A tryptophan on a strand of the target, flavin reductase from Actinomycetes, was the most distinctive residue of this binding site, which also took in an isoleucine, a cysteine and several prolines. Every structure and binding effect described here came from computational prediction, and none was measured.

Target sequence: MSDGAVIDPARMRTVLGHFASGLVVVTAITPDGPAGFTCQSFGSLSLDPPLVSFSPARTSSTWPRIREAGRFCVNVLAEEHDGLSSAFARSGTDKFAGVSWTCAPSGAPLLDGVAAWIDCTLDDEFPGGDHTIVVGRVGALDADPDRRPLLFHRGGYGIAGS

Starting binder, a 70-residue minibinder: MTYLEALAQRDDISPKKATALLKGYMRFLVKKFKVENGDNPSKEALEAFEALMKEHEEVLKELEEAAAAQ

This is the structural model for those sequences.
């Protein structure tokens, strides 16, 4: 049964989408300029040492550029950032010229109005099937407690049925 | 914090890598200026931009010299 069973990717996404999450944009300054991509798979990993994780697709054209930079900022999106989330989820040309940001301590783009930010050094990267598991070491972080997070649930922004 | 301040604090990268990063940031500054000001910037905007680019070009020259010395 299990050897003959195929997990349909679309069904897997549907089922896994019942686990609501936040959304982040991972940013860096690279030799080709600022780069960033939207990521759902962000999580806390360790308090001592202070580590976080996320899992870029192996097909990402952006993650290899950020890996080379070696430093990045994780931008925890606020509820009004659905447009920004969609923009950084797409492949394409320069997304930063029309976007307001300042430098995190690493120089990485700290996007304006985020709910929290976590500035990191790349710590390690491990295999994860069609993704990798990236570990970031936290060097600096802060939050804005007045900002509500952007949520992702069942394939859409916000909580489905609310 | 400015990008030049952040870059100056990087003690984990070579002058060659710092050069490449700064060049990438400077290309972004040009793009940002064009988006914000269009084809006909005010005199004040152009002068501020030229001063900003000169500051970054001075640091770039220092990094390129350091990279060449390695």
């Amino acid at each position: 049964m299990s050897d003959g069973a195929v997990i349909d990717p679309a069904r897997m996404r549907t089922v896994l989408g019942h686990f609501a999450s936040g959304l982040v944009v991972v940013t860096a300054i690279t030799p080709d300029g600022p780069a960033g991509f939207t990521c759902q798979s962000f999580g806390s990993l360790s308090l001592d040492p202070p580590l976080v994780s996320f899992s870029p697709a192996r097909t990402s054209s952006t993650w290899p550029r950020i890996r080379e930079a070696g430093r990045f900022c994780v931008n925890v999106l606020a509820e009004e950032h659905d447009g920004l989330s969609s923009a950084f989820a797409r492949s394409g040309t320069d997304k930063f010229a029309g976007v307001s940001w300042t430098c995190a301590p690493s120089g990485a783009p700290l996007l304006d109005g985020v709910a929290a930010w976590i500035d990191c050094t790349l710590d390690d990267e491990f295999p994860g099937g069609d993704h990798t598991i990236v570990v970031g070491r936290v060097g600096a972080l802060d939050a804005d407690p007045d900002r509500r997070p952007l949520l992702f649930h069942r394939g859409g922004y916000g909580i489905a049925g609310s | 914090m400015t990008y030049l301040e952040a870059l100056a604090q990087r003690d984990d990268i070579s002058p060659k890598k710092a050069t490449a990063l700064l060049k990438g940031y400077m290309r972004f500054l040009v793009k940002k200026f064009k988006v914000e000001n269009g084809d006909n910037p005010s005199k004040e905007a152009l002068e501020a931009f030229e001063a900003l680019m000169k500051e970054h070009e001075e640091v770039l020259k220092e990094l390129e010299e350091a990279a060449a010395a390695q």

In the starting model, the binder's second helix made most of the contacts. Its Tyr25 and Phe28 both met target Trp101, while its Ala20, Leu21 and Arg27 lay around target Pro31. From the binder's first helix, Tyr3 reached target Ile29, Cys103 and Gly107. This design was the initial running best.

Trial 1 was F28V, and its predicted effect on binding, judged against the running best, was a large reduction. Binder Phe28 had rested against target Pro34, Phe96, Ala97 and Trp101, and with valine the binder could not be placed reliably. A short, branched side chain probably could not span that hydrophobic patch.

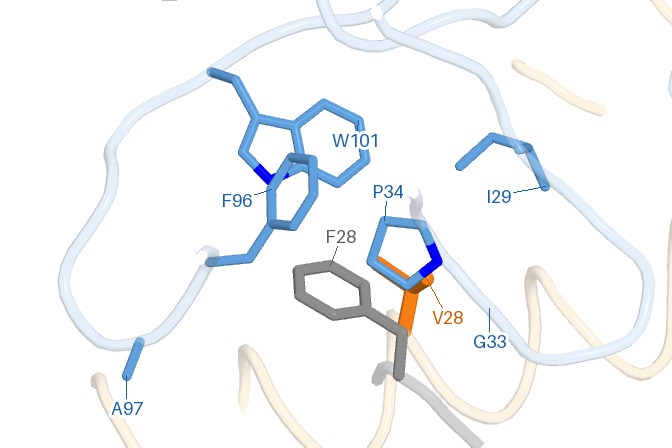
F28V beside target Pro34, Phe96, Ala97 and Trp101, with the old side chain in gray, the new one in orange and target residues in blue. Dashes in these pictures mark polar contacts in a single prediction; the description keeps to bonds found in a majority of the models.

Introduced in trial 2, Y25E was a large setback for computed binding. Binder Tyr25 had covered target Ile29 and Trp101, whereas the glutamate variant had no dependable docking position. The edit likely both removed ring packing and put a charge against a nonpolar surface.

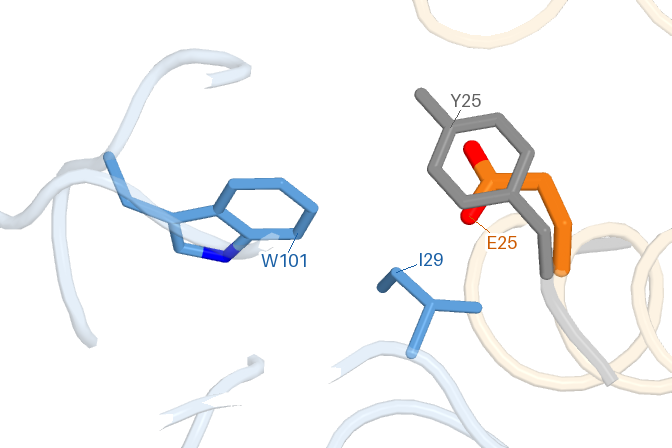
Y25E laid onto the earlier design's pose, with target Ile29 and Trp101.

With F28L in place in trial 3, the target was predicted to be engaged far worse than by the running best. Leucine kept the position hydrophobic, yet no convincing complex formed. This suggested that the surface around target Pro34 and Trp101 needed the flat shape of a ring as well as nonpolar bulk.

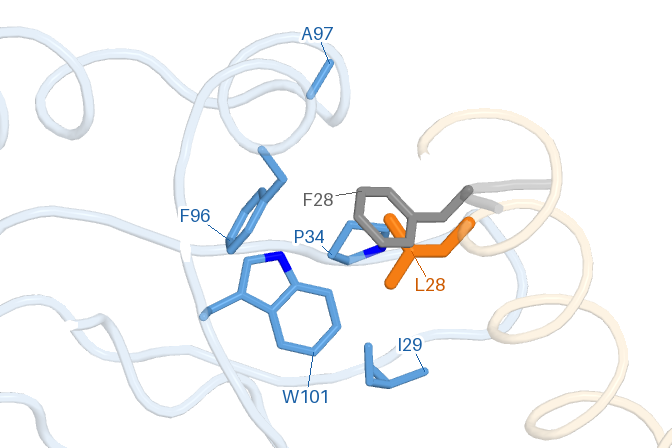
F28L among target Ile29, Pro34, Phe96, Ala97 and Trp101.

With L21R, in trial 4, the modelled binder gripped the target far worse. Binder Leu21 had leaned on target loop residues Thr30 and Pro31, and arginine left the binder's placement uncertain. A long, charged side chain probably suited this close packing poorly, and nearby target Arg71 may have added repulsion.

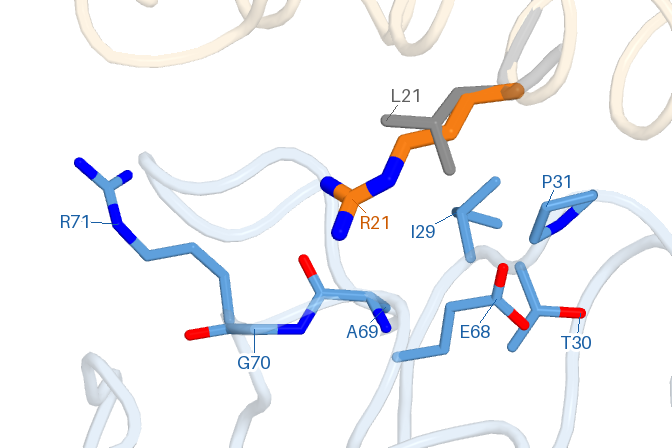
L21R laid onto the earlier design's pose, near target Thr30, Pro31, Glu68 and Arg71.

In trial 5, the computed effect of F28M on binding was a large reduction from the running best. The phenylalanine's contacts around target Trp101 gave way to an unresolved interface. Methionine approaches phenylalanine in size, but its flexible chain presumably made a poor substitute for a rigid aromatic face.

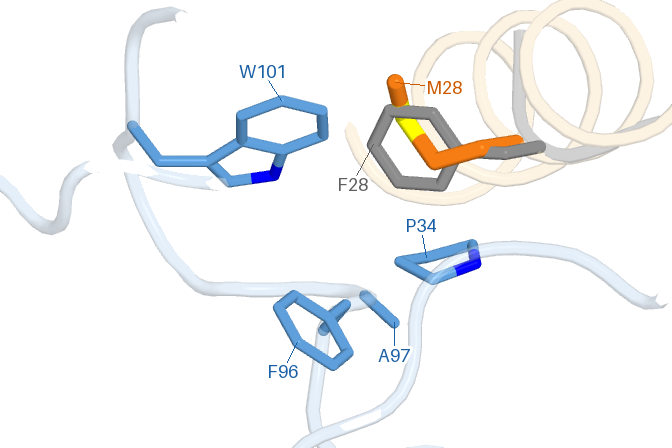
F28M with target Pro34, Phe96, Ala97 and Trp101.

Trial 6 introduced D12N, a setback for predicted binding. Asp12, in a binder loop, had only grazed target Arg71, and asparagine kept no consistent contact with the target. Opposite charges attract even without close packing, so neutralizing the aspartate may have cost more than its light contact implied.

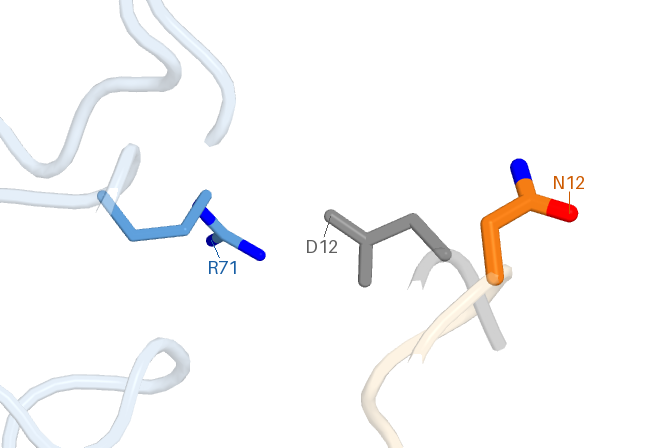
D12N and target Arg71.

With N at position 28, the F28N edit of trial 7, modelled engagement of the target was far worse than for the running best. No trustworthy pose remained. Asparagine's small polar amide likely left the hydrophobic patch from target Pro34 to Trp101 poorly covered.

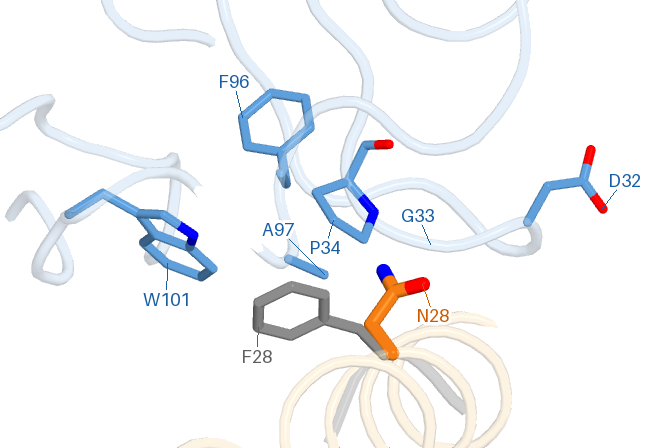
F28N laid onto the earlier design's pose, with target Pro34, Phe96, Ala97 and Trp101.

With Y25W, in trial 8, the binder was expected to grip the target far worse. Tyrosine's packing against target Ile29 and Trp101 was not replaced by any well-defined arrangement. Aromatic character alone was thus insufficient at binder position 25, where the larger indole may not have fitted.

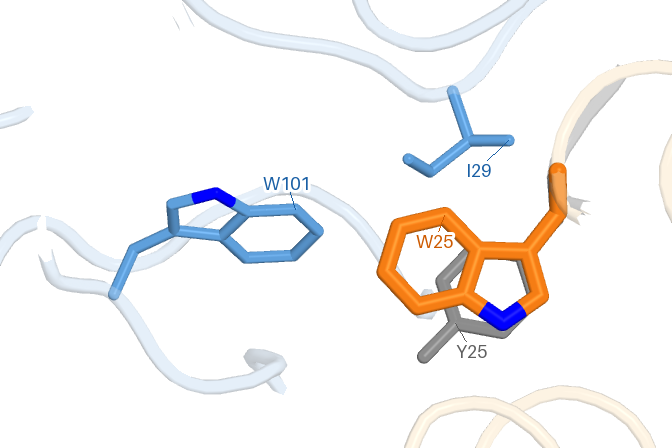
Y25W next to target Ile29 and Trp101.

Trial 9 was F28R, whose effect on predicted binding was a steep reduction against the running best. The binder again lacked a settled position. Arginine has a flat end group, but burying its charge where phenylalanine had met target Phe96 and Trp101 was probably too costly.

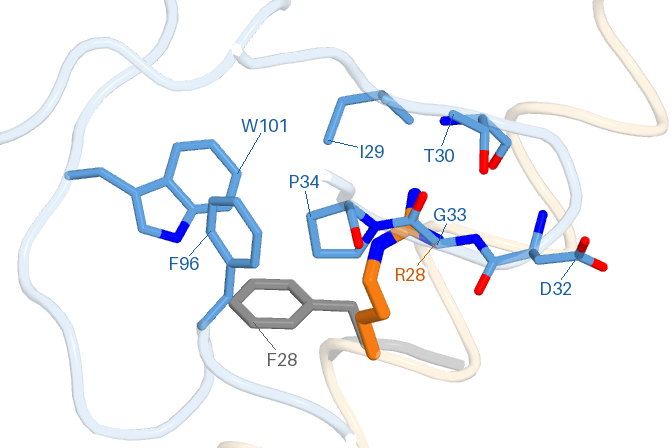
F28R laid onto the earlier design's pose, near target Asp32, Pro34, Phe96 and Trp101.

Introduced into the binder's second helix in trial 10, G24Y was a major setback for modelled binding. Gly24 had lightly brushed the target loop from Thr30 to Gly33, and the tyrosine variant could not be docked with confidence. Glycine's lack of a side chain plausibly let the helix approach this loop, leaving no room for a ring.

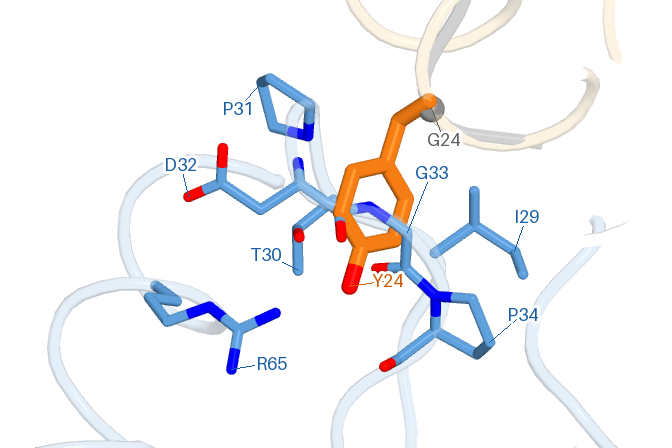
G24Y laid onto the earlier design's pose, with target Thr30, Pro31, Asp32 and Gly33.

With F28D in place in trial 11, the target was engaged far worse in the prediction than by the running best. The ring's contacts were gone, and no reliable pose emerged. Aspartate, being both short and charged, seemed doubly unsuited to the nonpolar surface around target Trp101. The starting design was still the running best.

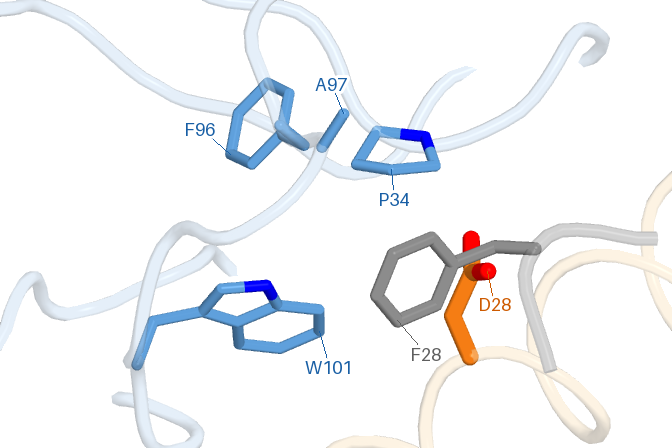
F28D beside target Pro34, Phe96, Ala97 and Trp101.

With V35N, in trial 12, the binder was predicted to grip the target better. Val35, farther along the binder's second helix, had packed against target Ala97, whereas asparagine just reached target Asp94. Binder Phe28 also lost its contact with target Phe96. A polar side chain may have suited this edge of the site, but the contacts did not clearly explain the gain. V35N was carried forward.

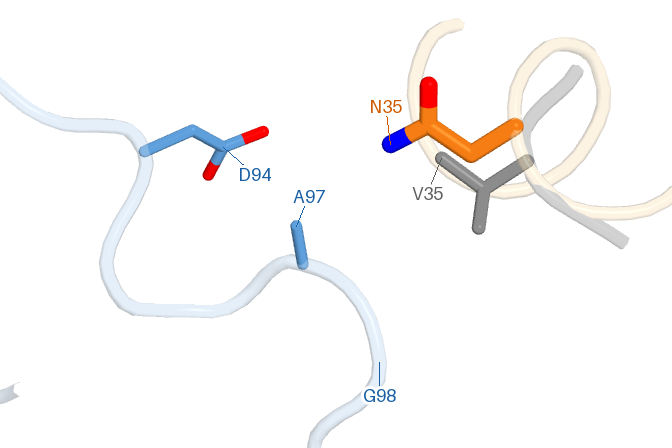
V35N with target Asp94, Ala97 and Gly98.

In trial 13, the computed effect of R27N on binding, judged against the new running best, was about neutral. Binder Arg27 had formed a hydrogen bond to the backbone of target Pro31, and asparagine made no lasting contact. That bond apparently added little, perhaps because water could serve as well. The edit was not kept.

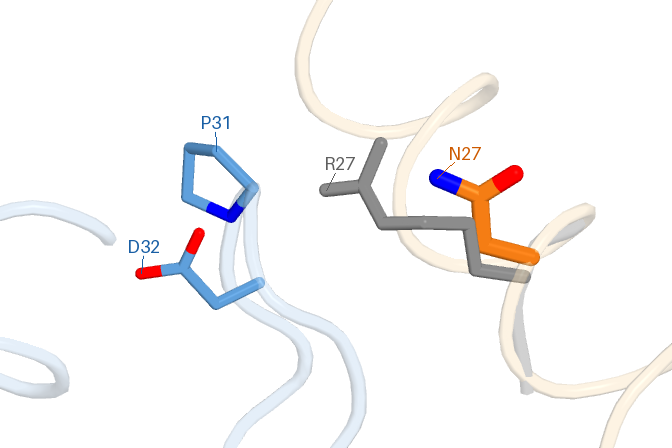
R27N near target Pro31 and Asp32.

Introduced in trial 14, F28Y was a large improvement for predicted binding. In the running best, binder Phe28 had packed against target Pro34 and Trp101. Tyrosine preserved that packing and added a hydrogen bond to Trp101. The likely advantage was that it kept the six-membered ring, which every earlier replacement here had lacked, while presenting a hydroxyl to a nearby partner. F28Y joined V35N in the running best.

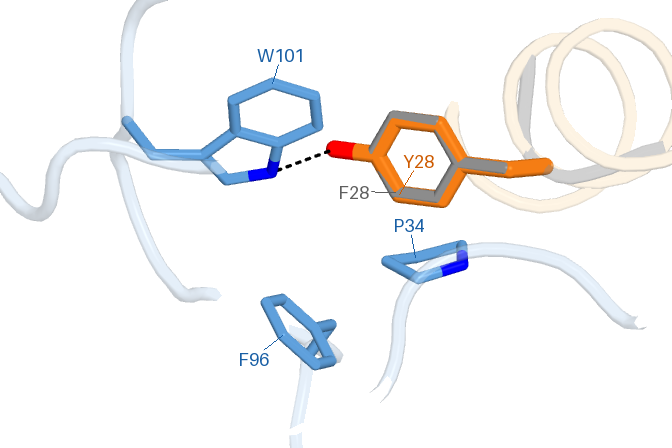
F28Y with target Pro34, Phe96 and Trp101.

With Y3N in place in trial 15, the target was expected to be engaged far worse than by the running best. Tyr3, on the binder's first helix, had lain across target Ile29, Cys103 and Gly107, and with asparagine the complex became uncertain. The small amide probably could not cover these strand residues as a ring did.

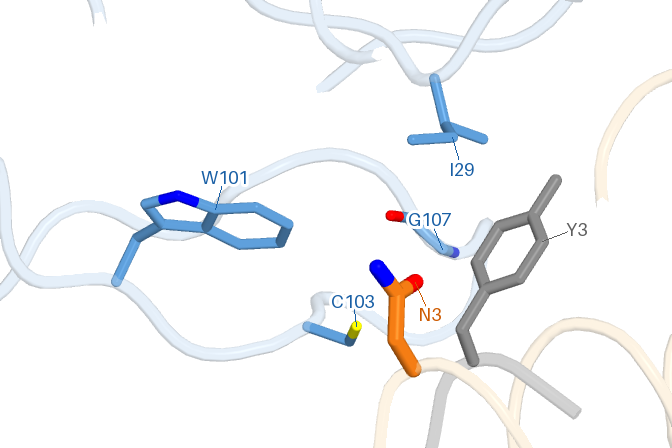
Y3N among target Ile29, Trp101, Cys103 and Gly107.

With Y3F, in trial 16, the modelled binder gripped the target better. Phenylalanine kept the contacts with target Ile29 and Cys103, though not with Gly107. Binder Met1 gained packing and a backbone-to-backbone hydrogen bond with target Cys103. Binder Arg10 exchanged its packing against target Arg71 for a hydrogen bond to the backbone of target Ser106, and binder Lys17 lost its bond to the backbone of target Glu68. The ring seemed to be what mattered at position 3, and removing the hydroxyl may have let the binder's amino terminus settle closer. Y3F was kept.

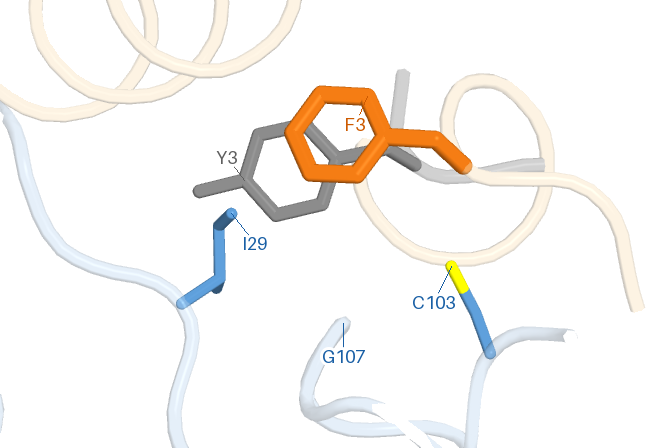
Y3F with target Ile29, Cys103 and Gly107.

The best design overall combined Y3F, F28Y and V35N. Its interface was modelled with confidence, and its predicted binding was far better than that of the start.

Final sequence: MTFLEALAQRDDISPKKATALLKGYMRYLVKKFKNENGDNPSKEALEAFEALMKEHEEVLKELEEAAAAQ

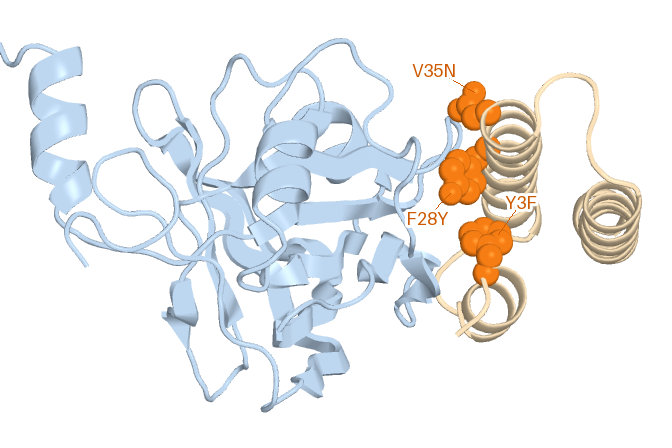
The whole final complex, with the target in pale blue, the binder in pale orange and the side chains changed by Y3F, F28Y and V35N as orange spheres.

Taken together, the predictions favored a binder that laid aromatic rings over target Ile29, Pro34, Trp101 and Cys103. Binder position 28 did best with tyrosine, which both packed against Trp101 and hydrogen-bonded to it. Position 25 favored tyrosine over glutamate or tryptophan, and position 3 favored phenylalanine. Against the target's Pro31 loop, the preferred binder residues were leucine at 21 and glycine at 24, although each faced only one alternative.

At the margins, the predictions favored asparagine over valine at binder position 35, and aspartate at 12, which formed a salt bridge with target Arg71 in the final model. Position 27 tolerated the loss of its hydrogen bond. The changes to avoid were nonaromatic side chains at binder positions 3, 25 and 28, even hydrophobic ones at 28, along with added bulk at 24 or 25, arginine at 21 and loss of the negative charge at 12.